Biochemist: The target is a hemerythrin-like domain-containing protein from Actinomycetes.

Target sequence: MADIIDLIYADHDWLRRQFFRLDDAQSAEDLAAIWDALGTRLDAHADAEETVFYPALLKHGGREDPGNPEGDPEDETEDAITDHNAIRDAVRESRRHQPGSEKWFEAVNKARSENGSHLDEEEREAMPDFIKSASLELRHELGMKWLRFYAEHDTSRGIDTADKDSDEYIDKHS

Starting minibinder: MSLRERFKKKYAKDRAKYEFSYYYDRNGPEAIDIVYEKIGDAEVMRKIIEEFPDFIRDEVLEYLRR

Folding the sequences together gives this model.
């Protein structure tokens, strides 16, 4: 059953793994391919959180201590927007430079560092706060919105949905 | 030294911090050994430990004492 918390964690795991791949890449072509996928997902992930998760955190996020403020939804959201802006800026800057160039690596590393800090804070503060305050039904509803967000951004990418003849396909690729 | 090797060396601390968070969530303080094997630079590891929140730093230091 869809749960926005599980879906955010799945994105976080995928993002981290791609940064690991950049450190193992051997060619500018491999760097470009990994970064094109990773940078696109960093932008999409930030937009998905800003569209689906953070509005719900602000509306439904609770505080275990009515005094103040560690884990305050408003502070958590402010930090997230600041982090997302920094990450988006770094991704945008990277696109101005050749993959594998010094300035390209500088921008990519900036995105990594900002993303790392953001994921850590989110996983230790905003997400646990939401788990404590939100019903499983709400998490499921947001999980469905999250899936729909990505479907709307992926399905426009020229995927070939035509029926294929299996013998013809095999012959063509042999 | 290739450009990629210069990148790895120049940003080793940033890489180590990033990878430590991933492995710490999965393995606890043993993450420090996992990351050290990938980074291969004890000074870098010492520097990131100094930057950890107190409870993580204390946990890692206790682990390293065994």

Structural biologist: All the structures and binding effects we discuss are computed predictions, not measurements.

Biochemist: What does K10H+Y11I do in the binder's first helix?

Structural biologist: It is predicted to diminish binding. Originally, K10 forms a salt bridge with target E102, and Y11 rests against target N109. The variant cannot be placed reliably, and neither replacement can be blamed alone.

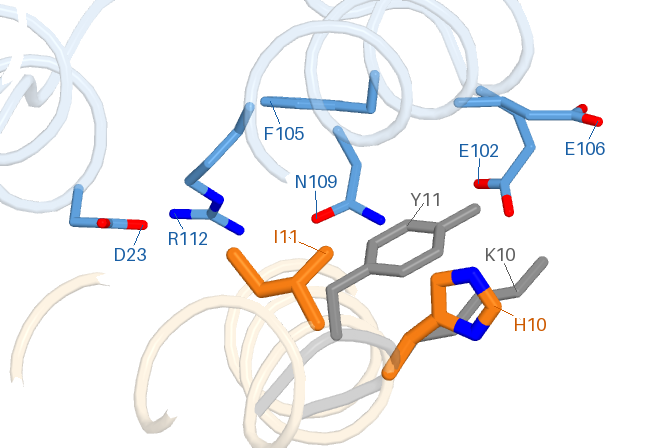
K10H+Y11I overlaid on the earlier pose, with old side chains gray, new ones orange and target residues, including E102 and N109, blue. Dashes in these pictures mark polar contacts in a single prediction; the text counts only contacts that most of the models share.

Biochemist: And Y11E alone?

Structural biologist: That is far inferior by the score, with no dependable pose. Trading the ring against target N109 for a carboxylate may bring negative charge too near the target's acidic residues.

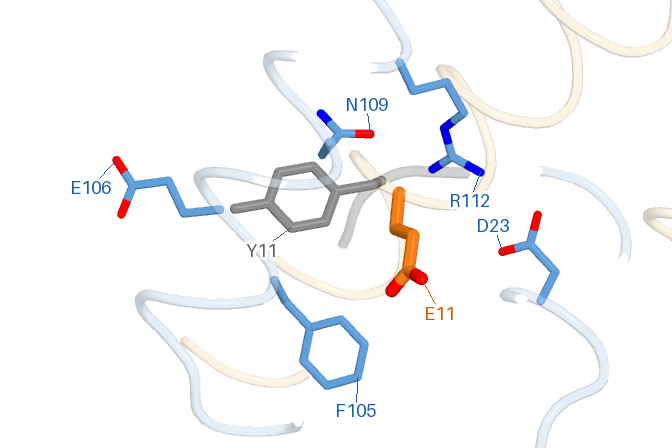
Y11E overlaid on the earlier pose, near target D23, E106 and N109.

Biochemist: What about R15N, a turn further along?

Structural biologist: It is predicted to diminish binding sharply. Binder R15 lies against target D23 and R112, forming a salt bridge with D23. The variant's placement is uncertain, but short, neutral asparagine cannot supply that bridge.

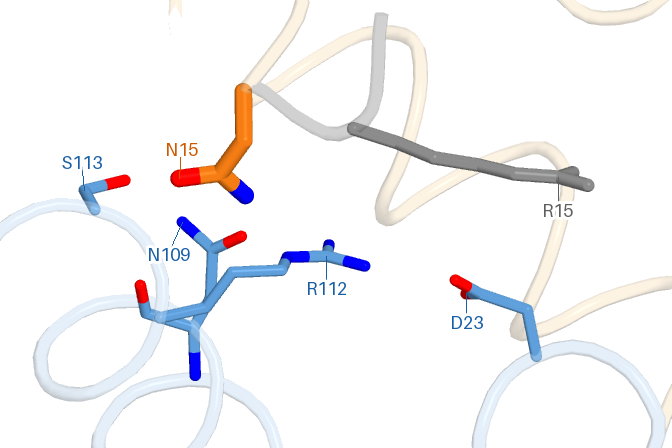
R15N overlaid on the earlier pose, near target D23 and R112.

Biochemist: How does R4L+D14E fare?

Structural biologist: About level by the score, so the start remains the current lead. Binder position 4 exchanges hydrogen bonds to the target backbone at D23 and A25 for packing against Q26 and F105. Binder E14 only grazes target N109, losing D14's hydrogen bond. Gains and losses may cancel.

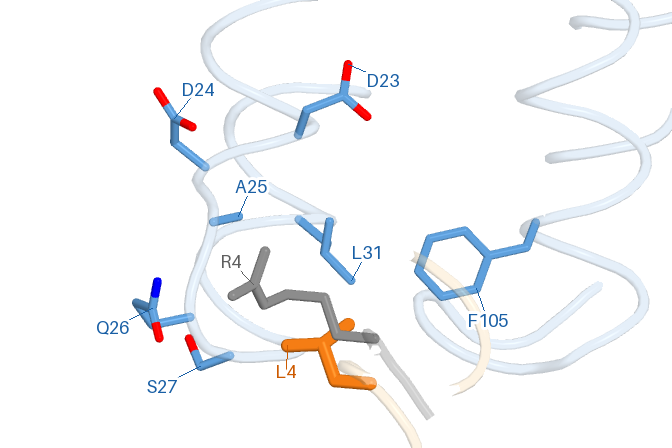
R4L beside target D23, A25, Q26 and F105.

Biochemist: What happens with R15F+Y22F?

Structural biologist: The variant is far inferior by the score and has no trustworthy pose. Phenylalanine can make neither R15's salt bridge to target D23 nor Y22's hydrogen bond to target R17. Given R15N, losing the arginine might be enough to explain it.

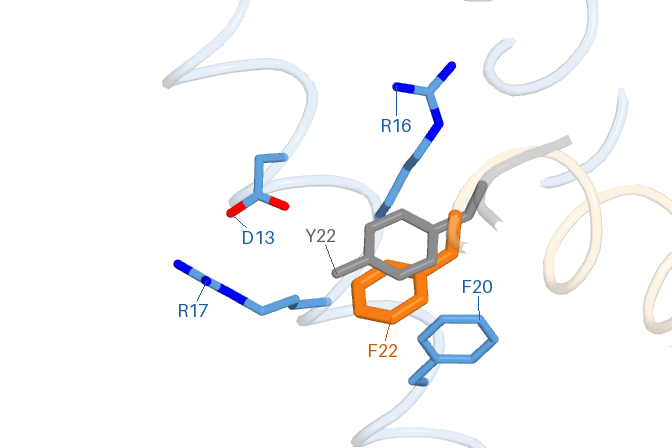
Y22F beside target R16, R17 and F20.

Biochemist: And Y11R?

Structural biologist: Predicted binding is essentially unchanged, and it is not kept. Binder R11 leaves target N109 to pair with D23, but also presses against the target's positive R112. The pose shifts, and binder F7 loses target F105, perhaps offsetting the new bridge.

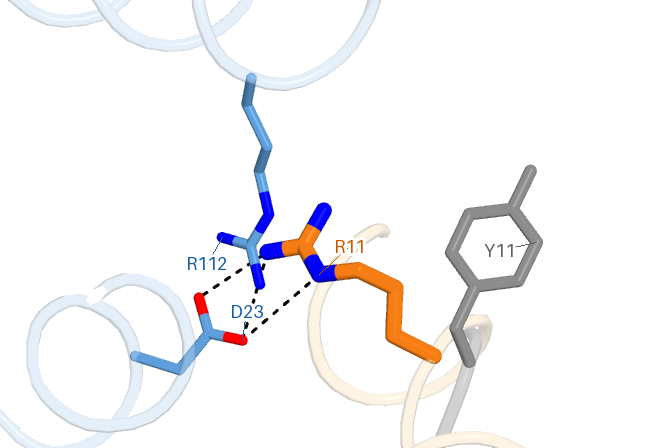
Y11R near target D23 and R112, with the old binder overlaid on the new pose.

Biochemist: What does R4Q+F55D do?

Structural biologist: It is predicted to boost binding and becomes the current lead. Binder Q4 still hydrogen-bonds to the target backbone, now at L22 and D23. In the binder's fourth helix, F55 has no lasting target contact, whereas D55 forms a salt bridge with target R124. That is a plausible contributor, though neither replacement is tested alone.

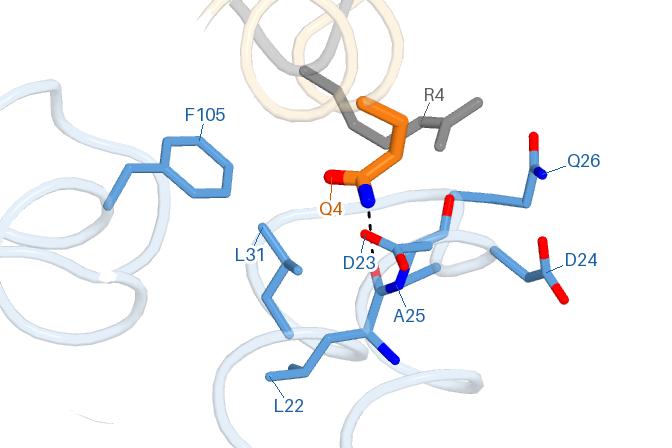
R4Q beside target L22, D23 and A25.

Biochemist: On that background, what about D25R?

Structural biologist: It is superior by the score and carried forward. Binder D25, in the first helix, pairs with target R124 in the starting design but by now has no stable partner. R25 reaches target Y9, so added packing or the charge reversal may help.

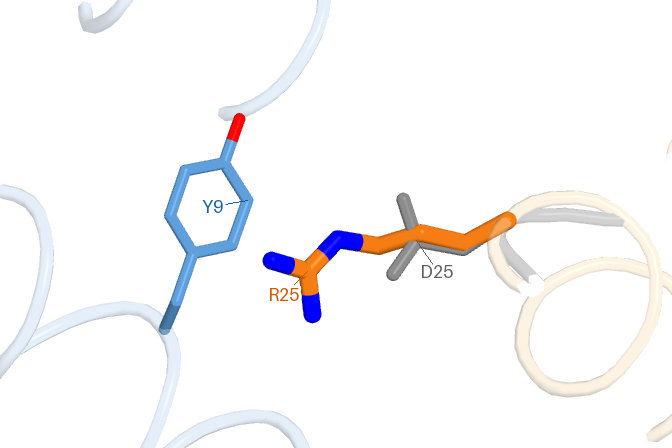
D25R beside target Y9.

Biochemist: How about Q4H+F7Q?

Structural biologist: This pair is inferior by the score. Binder H4 hydrogen-bonds to the target backbone at A25 instead of D23, while Q7 retains F7's contact with target F105 but not R112. Binder K10 and D14 also lose their links to target E102 and N109, which may contribute.

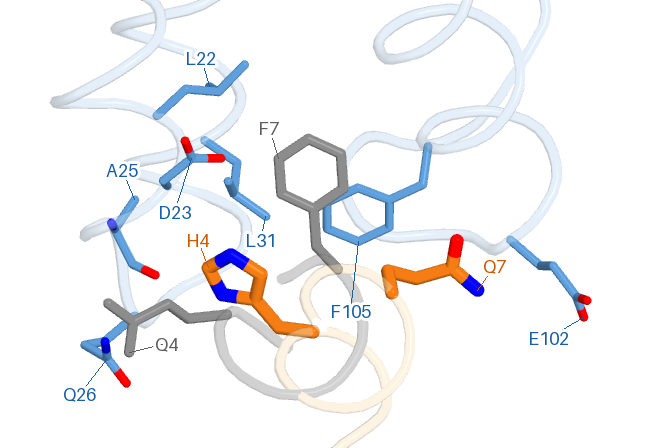
Q4H+F7Q beside target D23, A25 and F105.

Biochemist: And K10Y+R15W?

Structural biologist: It is predicted to diminish binding greatly. The side chains bridging to target E102 and D23 are both gone, and no convincing pose emerges. That again suggests R15 matters, although K10Y confounds the comparison.

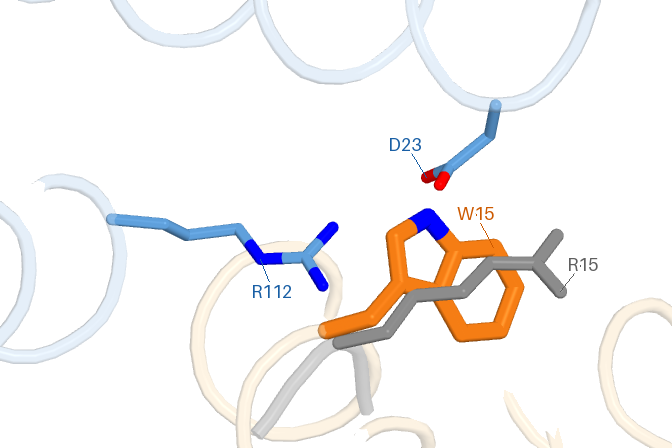
R15W overlaid on the earlier pose, near target D23 and R112.

Biochemist: What comes of F7R+Y11R?

Structural biologist: By the score, it is far inferior. In the current lead, F7 and Y11 cover target F105, N109 and R112. The variant docks differently, its arginines pairing with target D79, D83, E121 and E125. Those salt bridges apparently cannot make up for the original packing.

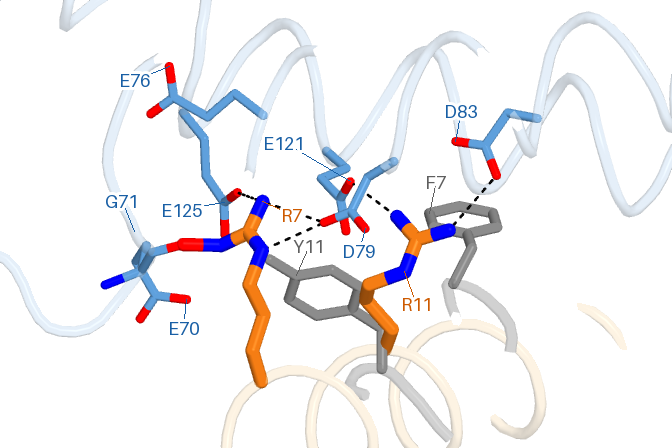
F7R+Y11R near target D79, D83, E121 and E125, with the old binder overlaid on the new pose.

Biochemist: What about R25F?

Structural biologist: That replacement is predicted to diminish binding, so R25 stays. Both side chains lie against target Y9, so the contacts don't explain the difference.

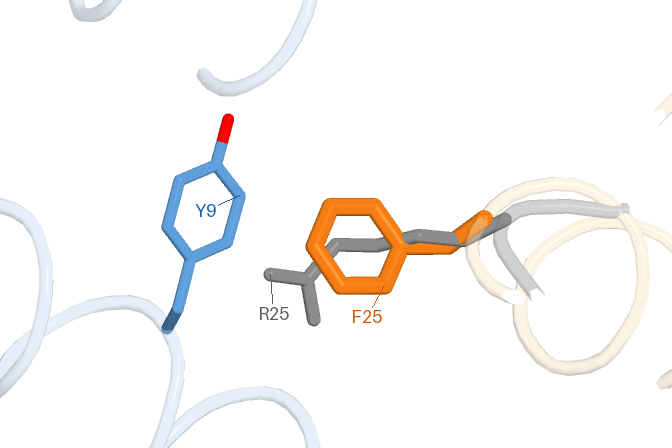
R25F beside target Y9.

Biochemist: How does E19M fare in the first helix?

Structural biologist: It is predicted to boost binding, giving a new current lead. Binder E19 touches target F20 but holds its negative charge near target D23. Methionine keeps the F20 contact and presumably relieves the repulsion.

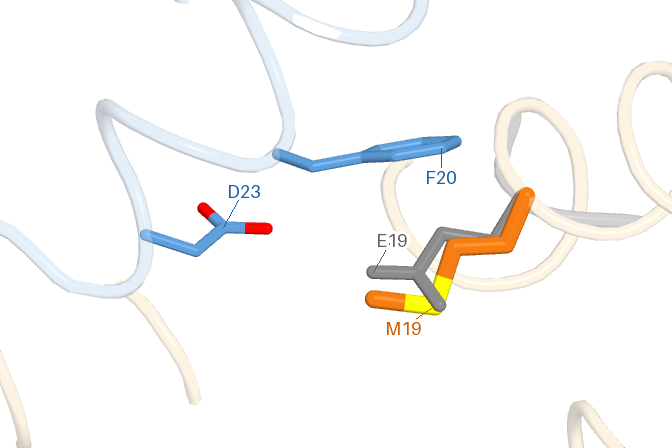
E19M beside target F20 and D23.

Biochemist: And M19S at the same position?

Structural biologist: It is comparable by the score, and M19 stays. Serine also touches target F20. Since a small polar residue does about as well, methionine's advantage over glutamate probably comes from removing the charge more than from hydrophobic bulk.

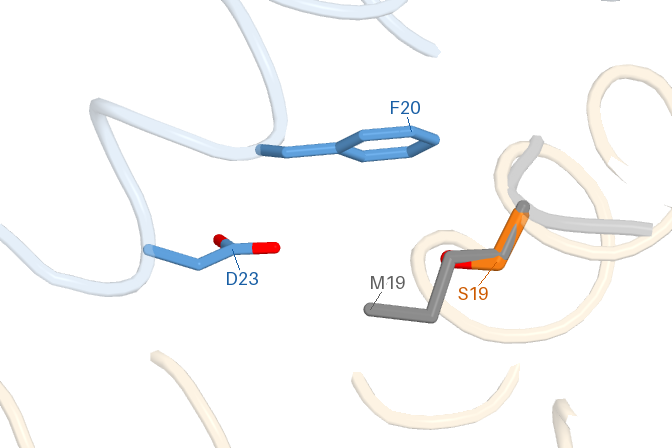
M19S beside target F20 and D23.

Biochemist: What does K8Q change?

Structural biologist: Predicted binding hardly moves, so K8 is retained. This first-helix lysine only brushes target D23, while glutamine hydrogen-bonds to its backbone. Binder R15 also loses contact with target R112. An extra hydrogen bond may gain little when it replaces bonds to water.

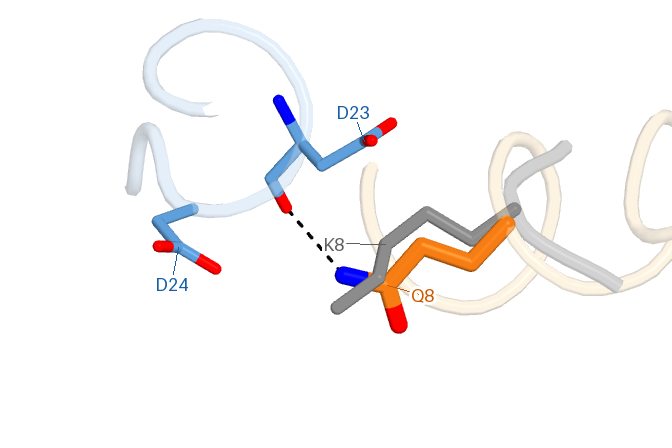
K8Q beside target D23 and D24.

Biochemist: And Y11H+Y18D?

Structural biologist: It is superior by the score and becomes the current lead. Binder H11 keeps the packing against target N109. Binder Y18 lies against target R16, F19, R112 and G116 and hydrogen-bonds to N115, whereas D18 only skims that surface. Elsewhere, binder D14 moves its hydrogen bond from target N109 to S113, and L3 and F7 gain target E102 and E106, respectively. Aspartate might suit the nearby target arginines, but the contacts don't clearly explain the gain, and neither replacement earns sole credit.

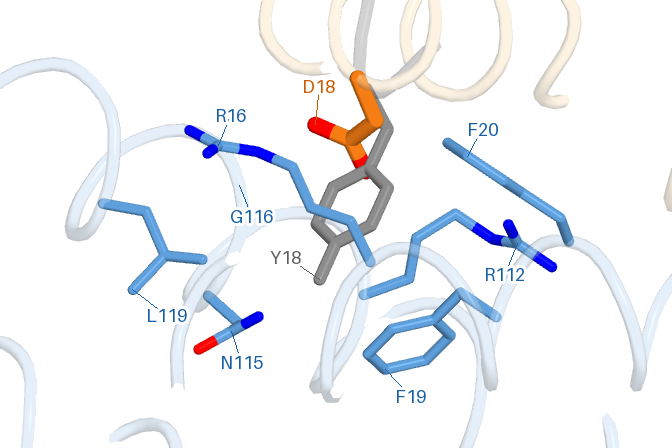
Y18D beside target R16, F20, R112 and G116.

Biochemist: Which design comes out best overall?

Structural biologist: The one carrying R4Q+Y11H+Y18D+E19M+D25R+F55D. It is far superior to the start by the score, and its interface is confidently predicted.

Final sequence: MSLQERFKKKHAKDRAKDMFSYYYRRNGPEAIDIVYEKIGDAEVMRKIIEEFPDDIRDEVLEYLRR

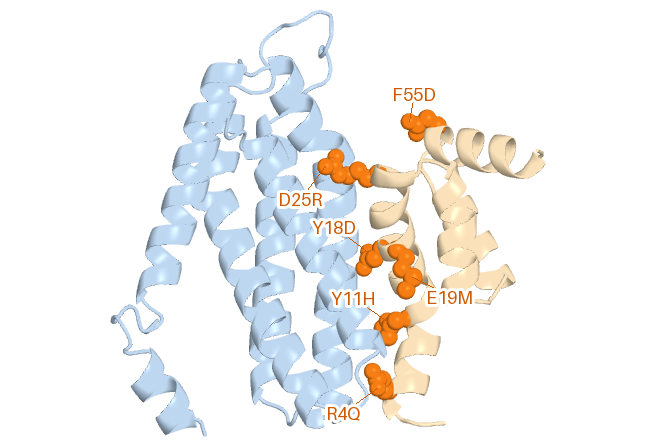
The final complex, with the target pale blue, the binder pale orange and side chains that differ from the start as orange spheres.

Biochemist: So what does this target want from a binder?

Structural biologist: The predictions favor an interface carried mainly by the binder's first helix. The clearest preference is arginine at 15, paired with target D23. At one end, they favor L3 and an aromatic F7 against target F105, with Q4 hydrogen-bonding to the target backbone and a ring at 11 against target N109. Position 19 does best uncharged beside target F20, and arginine is preferred at 25 against target Y9.

The best model also has binder Y22 over target R16, R17 and F20, hydrogen bonds from D14 and S21 to target S113 and D120, and salt bridges from R6, R26 and D55 to target E102, D13 and R124, though none is tested singly. Position 18 need not be aromatic, at least alongside H11.

The predictions argue against replacing R15, putting glutamate at 11 or 19, or installing arginines at both 7 and 11, which appears to draw the binder toward a different acidic patch.